Interviewer: The target is a universal stress protein from an unclassified Haladaptatus, possibly just one domain.

Target sequence: MRILVAIDSSECSFTALSYALDLYEMGGVELDVVHVTDFKTDATEALVAKAREMLADAGIDTEPEVVTNLGLDTPKASVRVGQRIVELATERGADQIVVGRHGETGMLEKIILGSTSETVVKGAEIPVTVIPA

Starting nanobody, numbered sequentially: QVQLVESGGGLVQPGRSLRLSCAASGYTIRGYIMAWYRQAPGKQRELVASIFSDGSTFYADSVKGRFTISRDNGKNTVYLQMNSLKPEDTAVYYCNVLLDNYWGQGTQVTVSS

Folding the sequences together gives this model.
Amino acid sequence: MRILVAIDSSECSFTALSYALDLYEMGGVELDVVHVTDFKTDATEALVAKAREMLADAGIDTEPEVVTNLGLDTPKASVRVGQRIVELATERGADQIVVGRHGETGMLEKIILGSTSETVVKGAEIPVTVIPA
Amino acid sequence: QVQLVESGGGLVQPGRSLRLSCAASGYTIRGYIMAWYRQAPGKQRELVASIFSDGSTFYADSVKGRFTISRDNGKNTVYLQMNSLKPEDTAVYYCNVLLDNYWGQGTQVTVSS
Repeated sequence: MRILVAIDSSECSFTALSYALDLYEMGGVELDVVHVTDFKTDATEALVAKAREMLADAGIDTEPEVVTNLGLDTPKASVRVGQRIVELATERGADQIVVGRHGETGMLEKIILGSTSETVVKGAEIPVTVIPA
Repeated sequence: QVQLVESGGGLVQPGRSLRLSCAASGYTIRGYIMAWYRQAPGKQRELVASIFSDGSTFYADSVKGRFTISRDNGKNTVYLQMNSLKPEDTAVYYCNVLLDNYWGQGTQVTVSS
């Protein structure tokens, strides 16, 4: 089983990674950990470093991957990121996508489902697991 | 409605210390990865340090061993302890949620003889 985990600056995306690592430790799982963004910034390194540490603590040598999109005319970055996550899942033969419930767009008090996660759920043809905080 | 207010900056001599504070209102920082950034005159804003809710941290190479980020979720506040300050640390310092695009006024730190 191949699981694609998408992380971002939200804490719930790292809870999602922890969930996927629990599945990995049960056996028979391969993980692809990605951060999809329009542009790589210095803050991106903080996210990758945290994910790398979590993977290493689980004994996984796989490096988290930063995937950048070309600038498309889509009006909303969270939609572009969600679409790219779905495309990556297909390209890599993923059996499941794991994401956090809230993305980088969320206010704490009112978010039911972040725009990125909504886009993934609507666009994916494979199981999507949405992890709350 | 959501505000992050930086304070604690000032003029100090090289080798001295400052402690910056970032008070949040309108939301709790407890669900977010918090960060300090800085911007020197004529330069791009850069990440200085970040802190996850589990207490794990990330530091830019230029500040490792000298700066310490911390958080107090009960006070809804993030701190940056800056030791052994150098002239090249002179900048406006901002706190924010990691990768958020909204910025406050910041707090000026000037390290000069």

Designer: The structures and the effects of each mutation are computed, not measured.

Interviewer: The first candidate pairs G31S with Y32W in CDR1. G31 grazes the target's E11, while Y32 rests on its L108 and hydrogen-bonds to that backbone. Would they tighten or loosen the grip?

Designer: Tighten it, by prediction, making this the current lead. S31 forms a backbone hydrogen bond with E11, and W32 moves onto the target's S9, S10 and H102. The larger ring may bridge those loops, though neither mutation is tested alone.

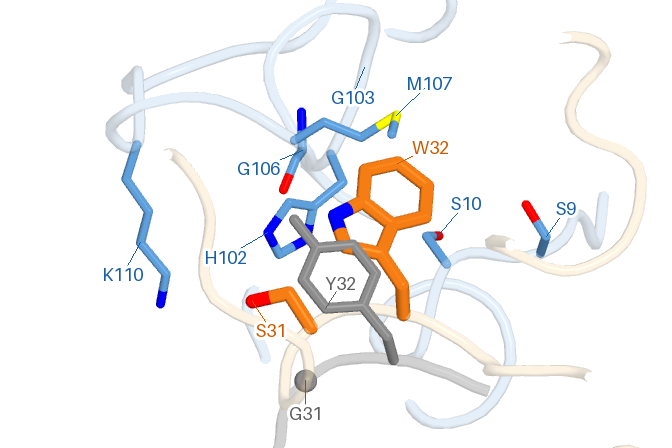
Y32W and G31S near the target's S9, S10 and H102, with old side chains gray, new ones orange and target residues blue. These views use one predicted model apiece and draw its polar contacts as dashes; some don't hold up in repeat predictions, and the text doesn't count them.

Interviewer: How does binding shift with G26S, R30N, I33Y and S53G? G26 and R30 only skim the target, I33 contacts its S9 and F14, and S53 hydrogen-bonds to its E11.

Designer: Predicted binding shifts sharply downward, so the lead stays. No reliable pose emerges. Tyrosine may be too bulky at 33, but that is a guess.

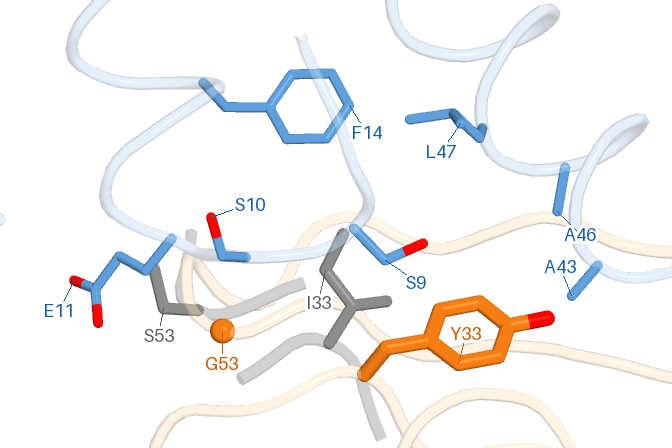
I33Y and S53G near the target's S9, E11 and F14.

Interviewer: Should S31D with S56Y count as a gain of binding? S31 has that backbone bond, and S56, in CDR2, hydrogen-bonds to the target's K50.

Designer: Yes, a predicted gain, and both are kept. D31 preserves the bond, while Y56 lies against the target's K50 and E53. A ring plausibly covers those long helix side chains better than serine does.

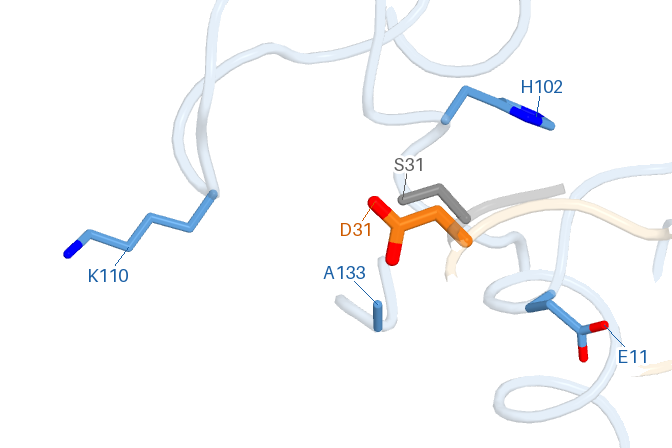
S31D near the target's E11, H102 and K110.

Interviewer: Y27, in CDR1, has no steady target contact. Would Y27L strengthen or weaken the hold?

Designer: Strengthen it in the prediction, so L27 joins the lead. Both L27 and W32 now touch the target's T105, suggesting that leucine lets CDR1 settle against that loop.

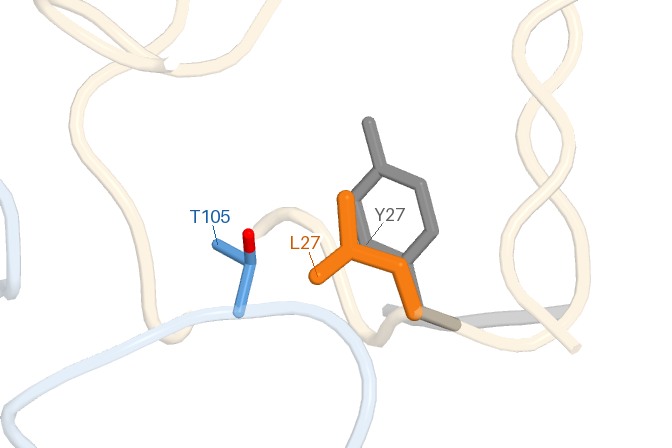
Y27L beside the target's T105.

Interviewer: S53 bonds to the target's E11, and Y56 covers its K50 and E53. Which way does binding move with S53A and Y56L?

Designer: Far downward, as modelled, and both are dropped. A53 keeps only the backbone bond and packing, L56 no longer reaches E53, and the binder's F58 loses the target's E45. Reduced helix coverage may be responsible.

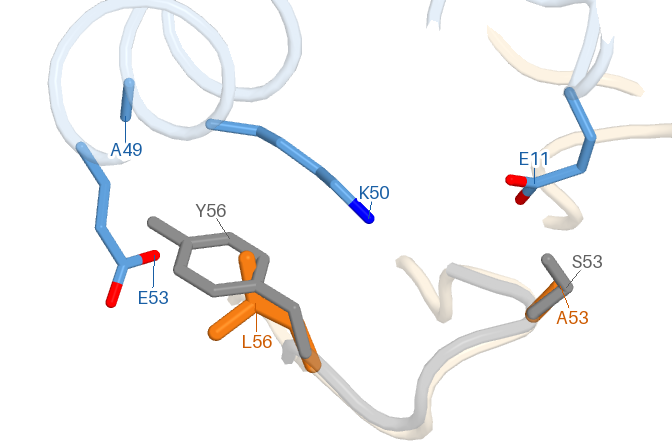
Y56L and S53A near the target's E11, K50 and E53.

Interviewer: R30 brushes the target's E11, and CDR2's F52 sits against its F14 and K50. Is R30Y with F52S a gain-of-binding candidate?

Designer: No, a large loss is predicted, and the lead stands. The pose becomes uncertain. Serine probably leaves a gap where phenylalanine covered a hydrophobic surface, though R30Y could contribute.

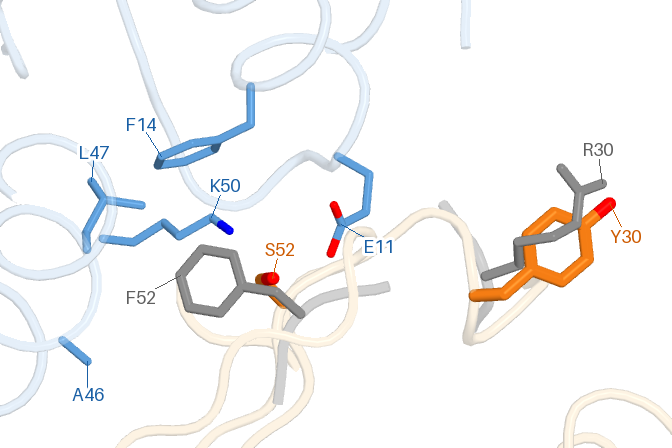
F52S and R30Y, laid onto the earlier pose, near the target's E11, F14 and K50.

Interviewer: In CDR3, L98 contacts the target's A43, A46 and L47 and bonds through its backbone to S9. D100 hydrogen-bonds to the target's T105. Would L98Y with D100H tighten or loosen the grip?

Designer: Loosen it greatly, by prediction, so neither stays. There is no dependable pose to inspect, but tyrosine may overfill leucine's place against the helix.

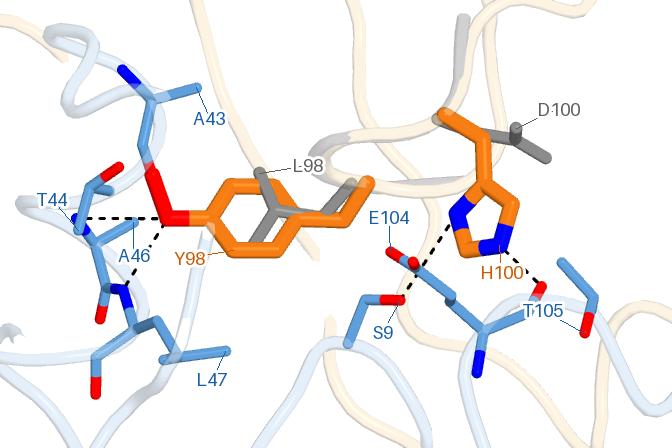
L98Y and D100H near the target's A43, L47 and T105.

Interviewer: How does binding shift with I33V, S53G, F58Y and D100Y? On the target, I33 touches S9 and F14, S53 bonds to E11, F58 covers E45, A46 and A49, and D100 bonds to T105.

Designer: Upward in the prediction, and all four enter the lead. V33 and G53 keep their backbone bonds, and Y58 covers the same patch. Y100 lies on the target's E104 and M107 and hydrogen-bonds to the G103 and E104 backbone, while L27 and W32 leave T105. No mutation can take sole credit.

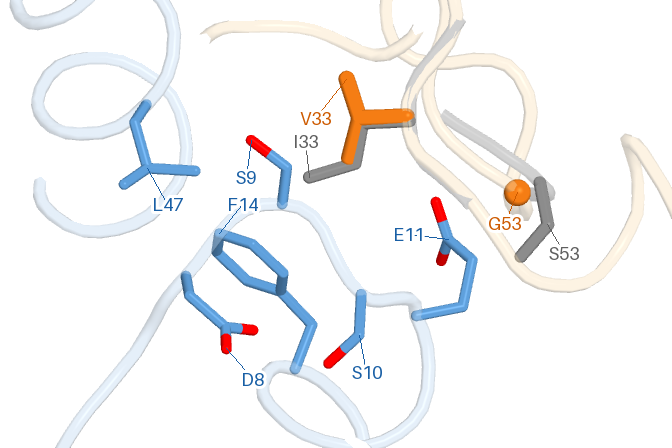
I33V and S53G near the target's S9, E11 and F14.

Interviewer: D31 bonds to the target's E11 backbone, and Y100 has those loop contacts. Do D31N and Y100D gain binding?

Designer: No, they are predicted to be about neutral, and the lead is unchanged. N31 keeps the bond, while D100 just touches the target's T105. Y100's extra contacts therefore seem dispensable, unless N31 compensates.

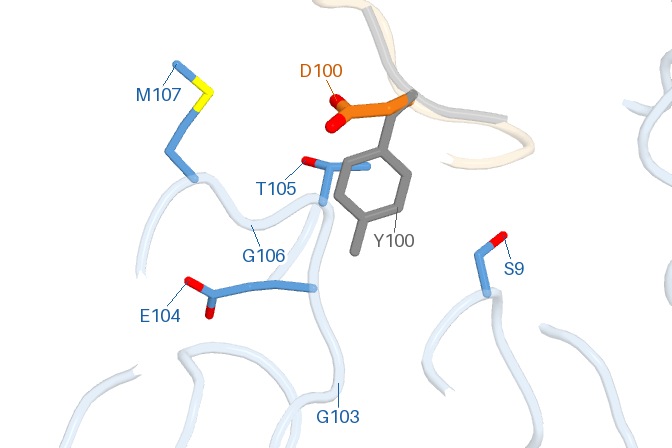
Y100D near the target's G103, E104, T105 and M107.

Interviewer: Would W32Y, Y56S, Y58F and L99V firm up or relax the grip? W32 spans the target's S9, S10, H102, G103 and M107. Y56 and Y58 line its helix, and L99 contacts its A43, T44 and L47.

Designer: Relax it considerably, as computed, so all are discarded. Y32 retains only M107, S56 trades packing for a hydrogen bond to K50, and V99 loses T44 and L47. F58 keeps its contacts. Smaller side chains probably leave too much uncovered.

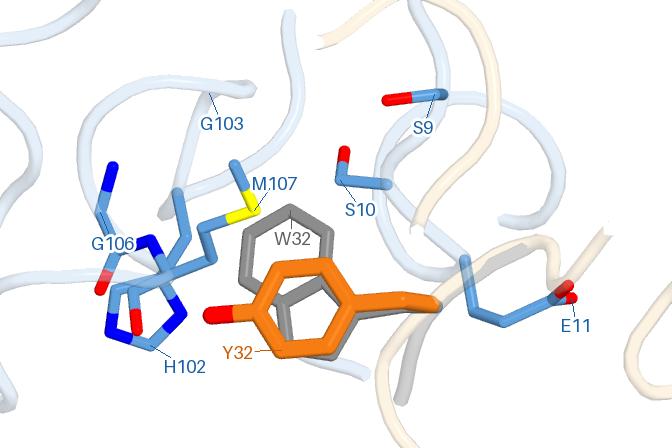
W32Y near the target's S9, S10, H102 and M107.

Interviewer: What shift comes with G26S, G53V, D54N and Y56L? G26 has no steady contact. G53 bonds to the target's E11, D54 forms a salt bridge with its K50, and Y56 covers its K50 and E53.

Designer: A steep predicted drop, leaving the lead in place. No trustworthy pose appears. Removing both the charge and the ring beside K50 is a plausible cause.

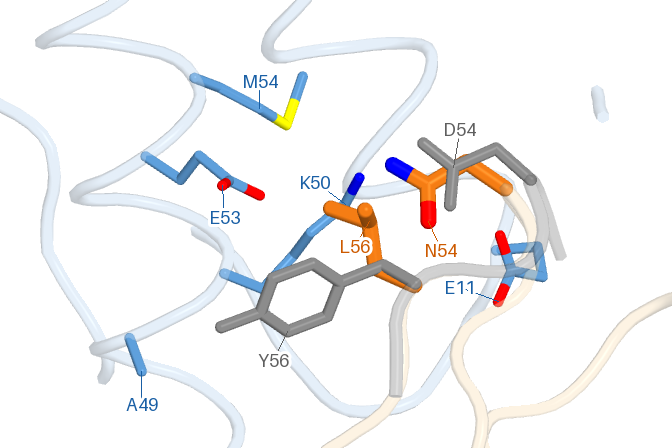
Y56L and D54N, laid onto the earlier pose, near the target's K50 and E53.

Interviewer: G53 holds the target's E11 through its backbone. Is G53N alone a gain?

Designer: No, predicted binding is about level, so glycine stays. N53 keeps the bond and adds packing on E11, while F52 loses the target's L47. The backbone apparently matters more here than the side chain.

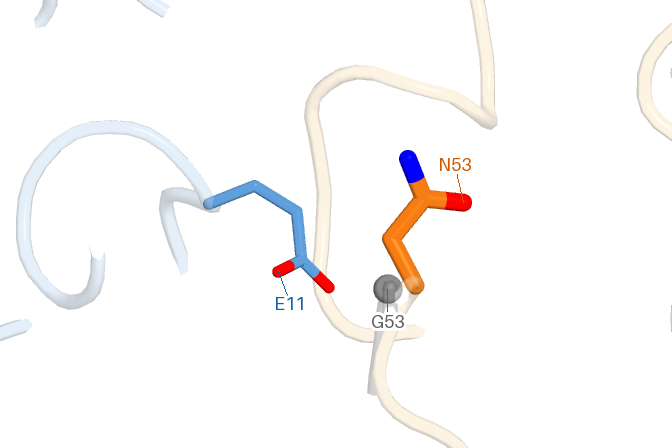
G53N beside the target's E11.

Interviewer: Y56 covers the target's K50 and E53, and L98 nestles against its A43, A46 and L47. Would Y56L with L98K tighten or loosen the grip?

Designer: Loosen it drastically, by prediction, and neither is kept. The pose is unresolved. Lysine would put a charge on a nonpolar patch, but Y56L also appears in other heavy losses, so blame cannot be assigned.

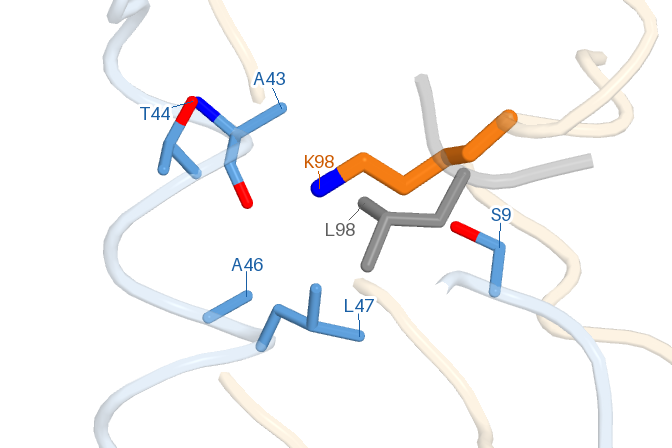
L98K, laid onto the earlier pose, near the target's A43, A46 and L47.

Interviewer: The binder's S50, in CDR2, only grazes the target's A46. How does S50F shift binding?

Designer: Downward, as modelled, so serine remains. F50 rests on A46, but the framework's Y37 and L47 lose contacts with the target's A43 and D42, and Y58 loses E45. The ring may wedge the surfaces apart.

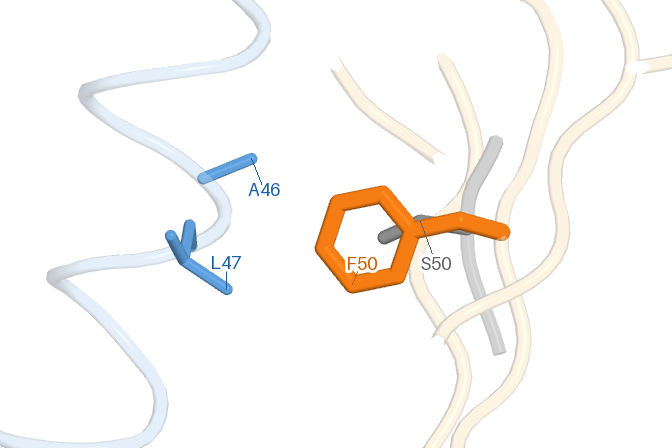
S50F near the target's A46 and L47.

Interviewer: L27 now lacks a steady contact, and G53 has its bond to the target's E11. Does L27M with G53R gain binding?

Designer: No, it is predicted to be roughly neutral, and the lead holds. M27 finds no steady partner. R53 keeps the bond and adds hydrogen bonds to the target's T15 and A133 backbone, perhaps too exposed to water to help.

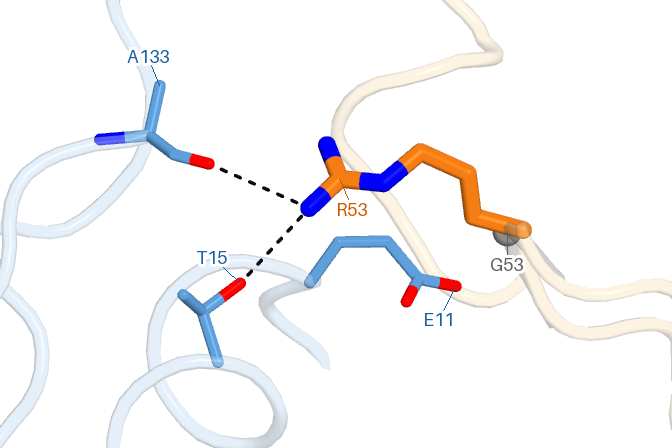
G53R near the target's E11, T15 and A133.

Interviewer: G53 bonds to the target's E11, and L99 contacts its A43, T44 and L47. Would G53E with L99T strengthen or weaken the hold?

Designer: Weaken it greatly in the prediction, so both are dropped. The binder's E53 keeps the bond but brings a like charge near E11. T99 hydrogen-bonds to the target's S9 and E104 but loses T44 and L47. Either repulsion or lost hydrophobic packing could explain it.

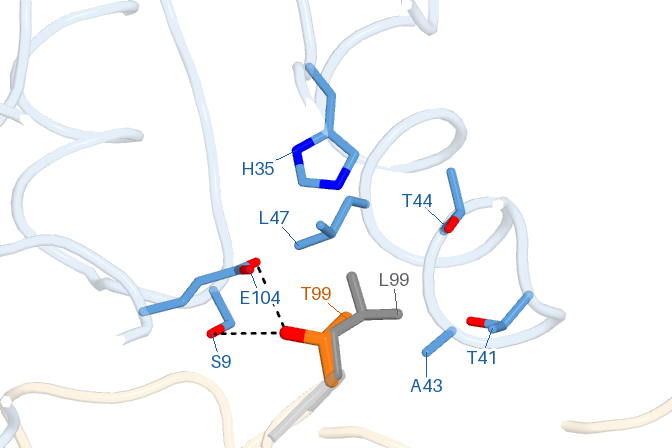
L99T near the target's S9, A43, T44, L47 and E104.

Interviewer: Which design is best overall?

Designer: The current lead, with Y27L, G31D, Y32W, I33V, S53G, S56Y, F58Y and D100Y. It is predicted to bind far better than the start, with a confidently modelled interface.

Final sequence: QVQLVESGGGLVQPGRSLRLSCAASGLTIRDWVMAWYRQAPGKQRELVASIFGDGYTYYADSVKGRFTISRDNGKNTVYLQMNSLKPEDTAVYYCNVLLYNYWGQGTQVTVSS

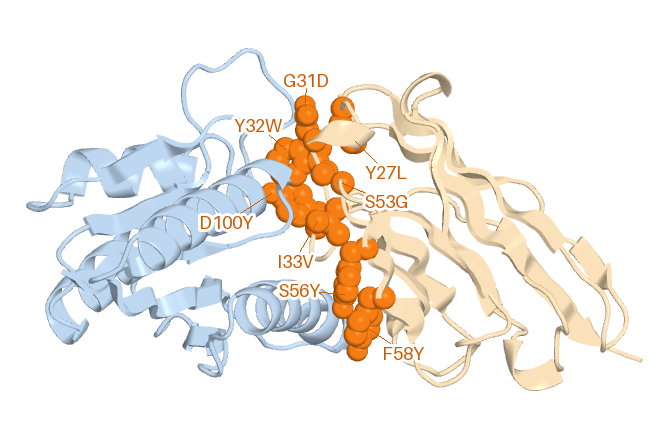
The final complex, with the target pale blue, the binder pale orange and side chains that differ from the start as orange spheres.

Interviewer: What does this target want from a binder?

Designer: The predictions favor covering its helix from D42 to E53 while gripping the neighbouring loops. On the binder, that means leucines at 98 and 99 for the nonpolar patch, aromatics at 52, 56 and 58, and aspartate at 54 opposite the target's K50. Tryptophan at 32 bridges the loops, and the backbone at 31, 33, 53 and 98 bonds to the target's S9 and E11. Leucine is preferred to tyrosine at 27, while 53 and 100 allow some variety.

The predictions disfavor bulk at 50. They also argue against a large ring at 33, leucine at 56 and replacing F52, L98 or L99, though that evidence comes from combined mutations. Extra hydrogen bonds appear to be a poor substitute for close packing.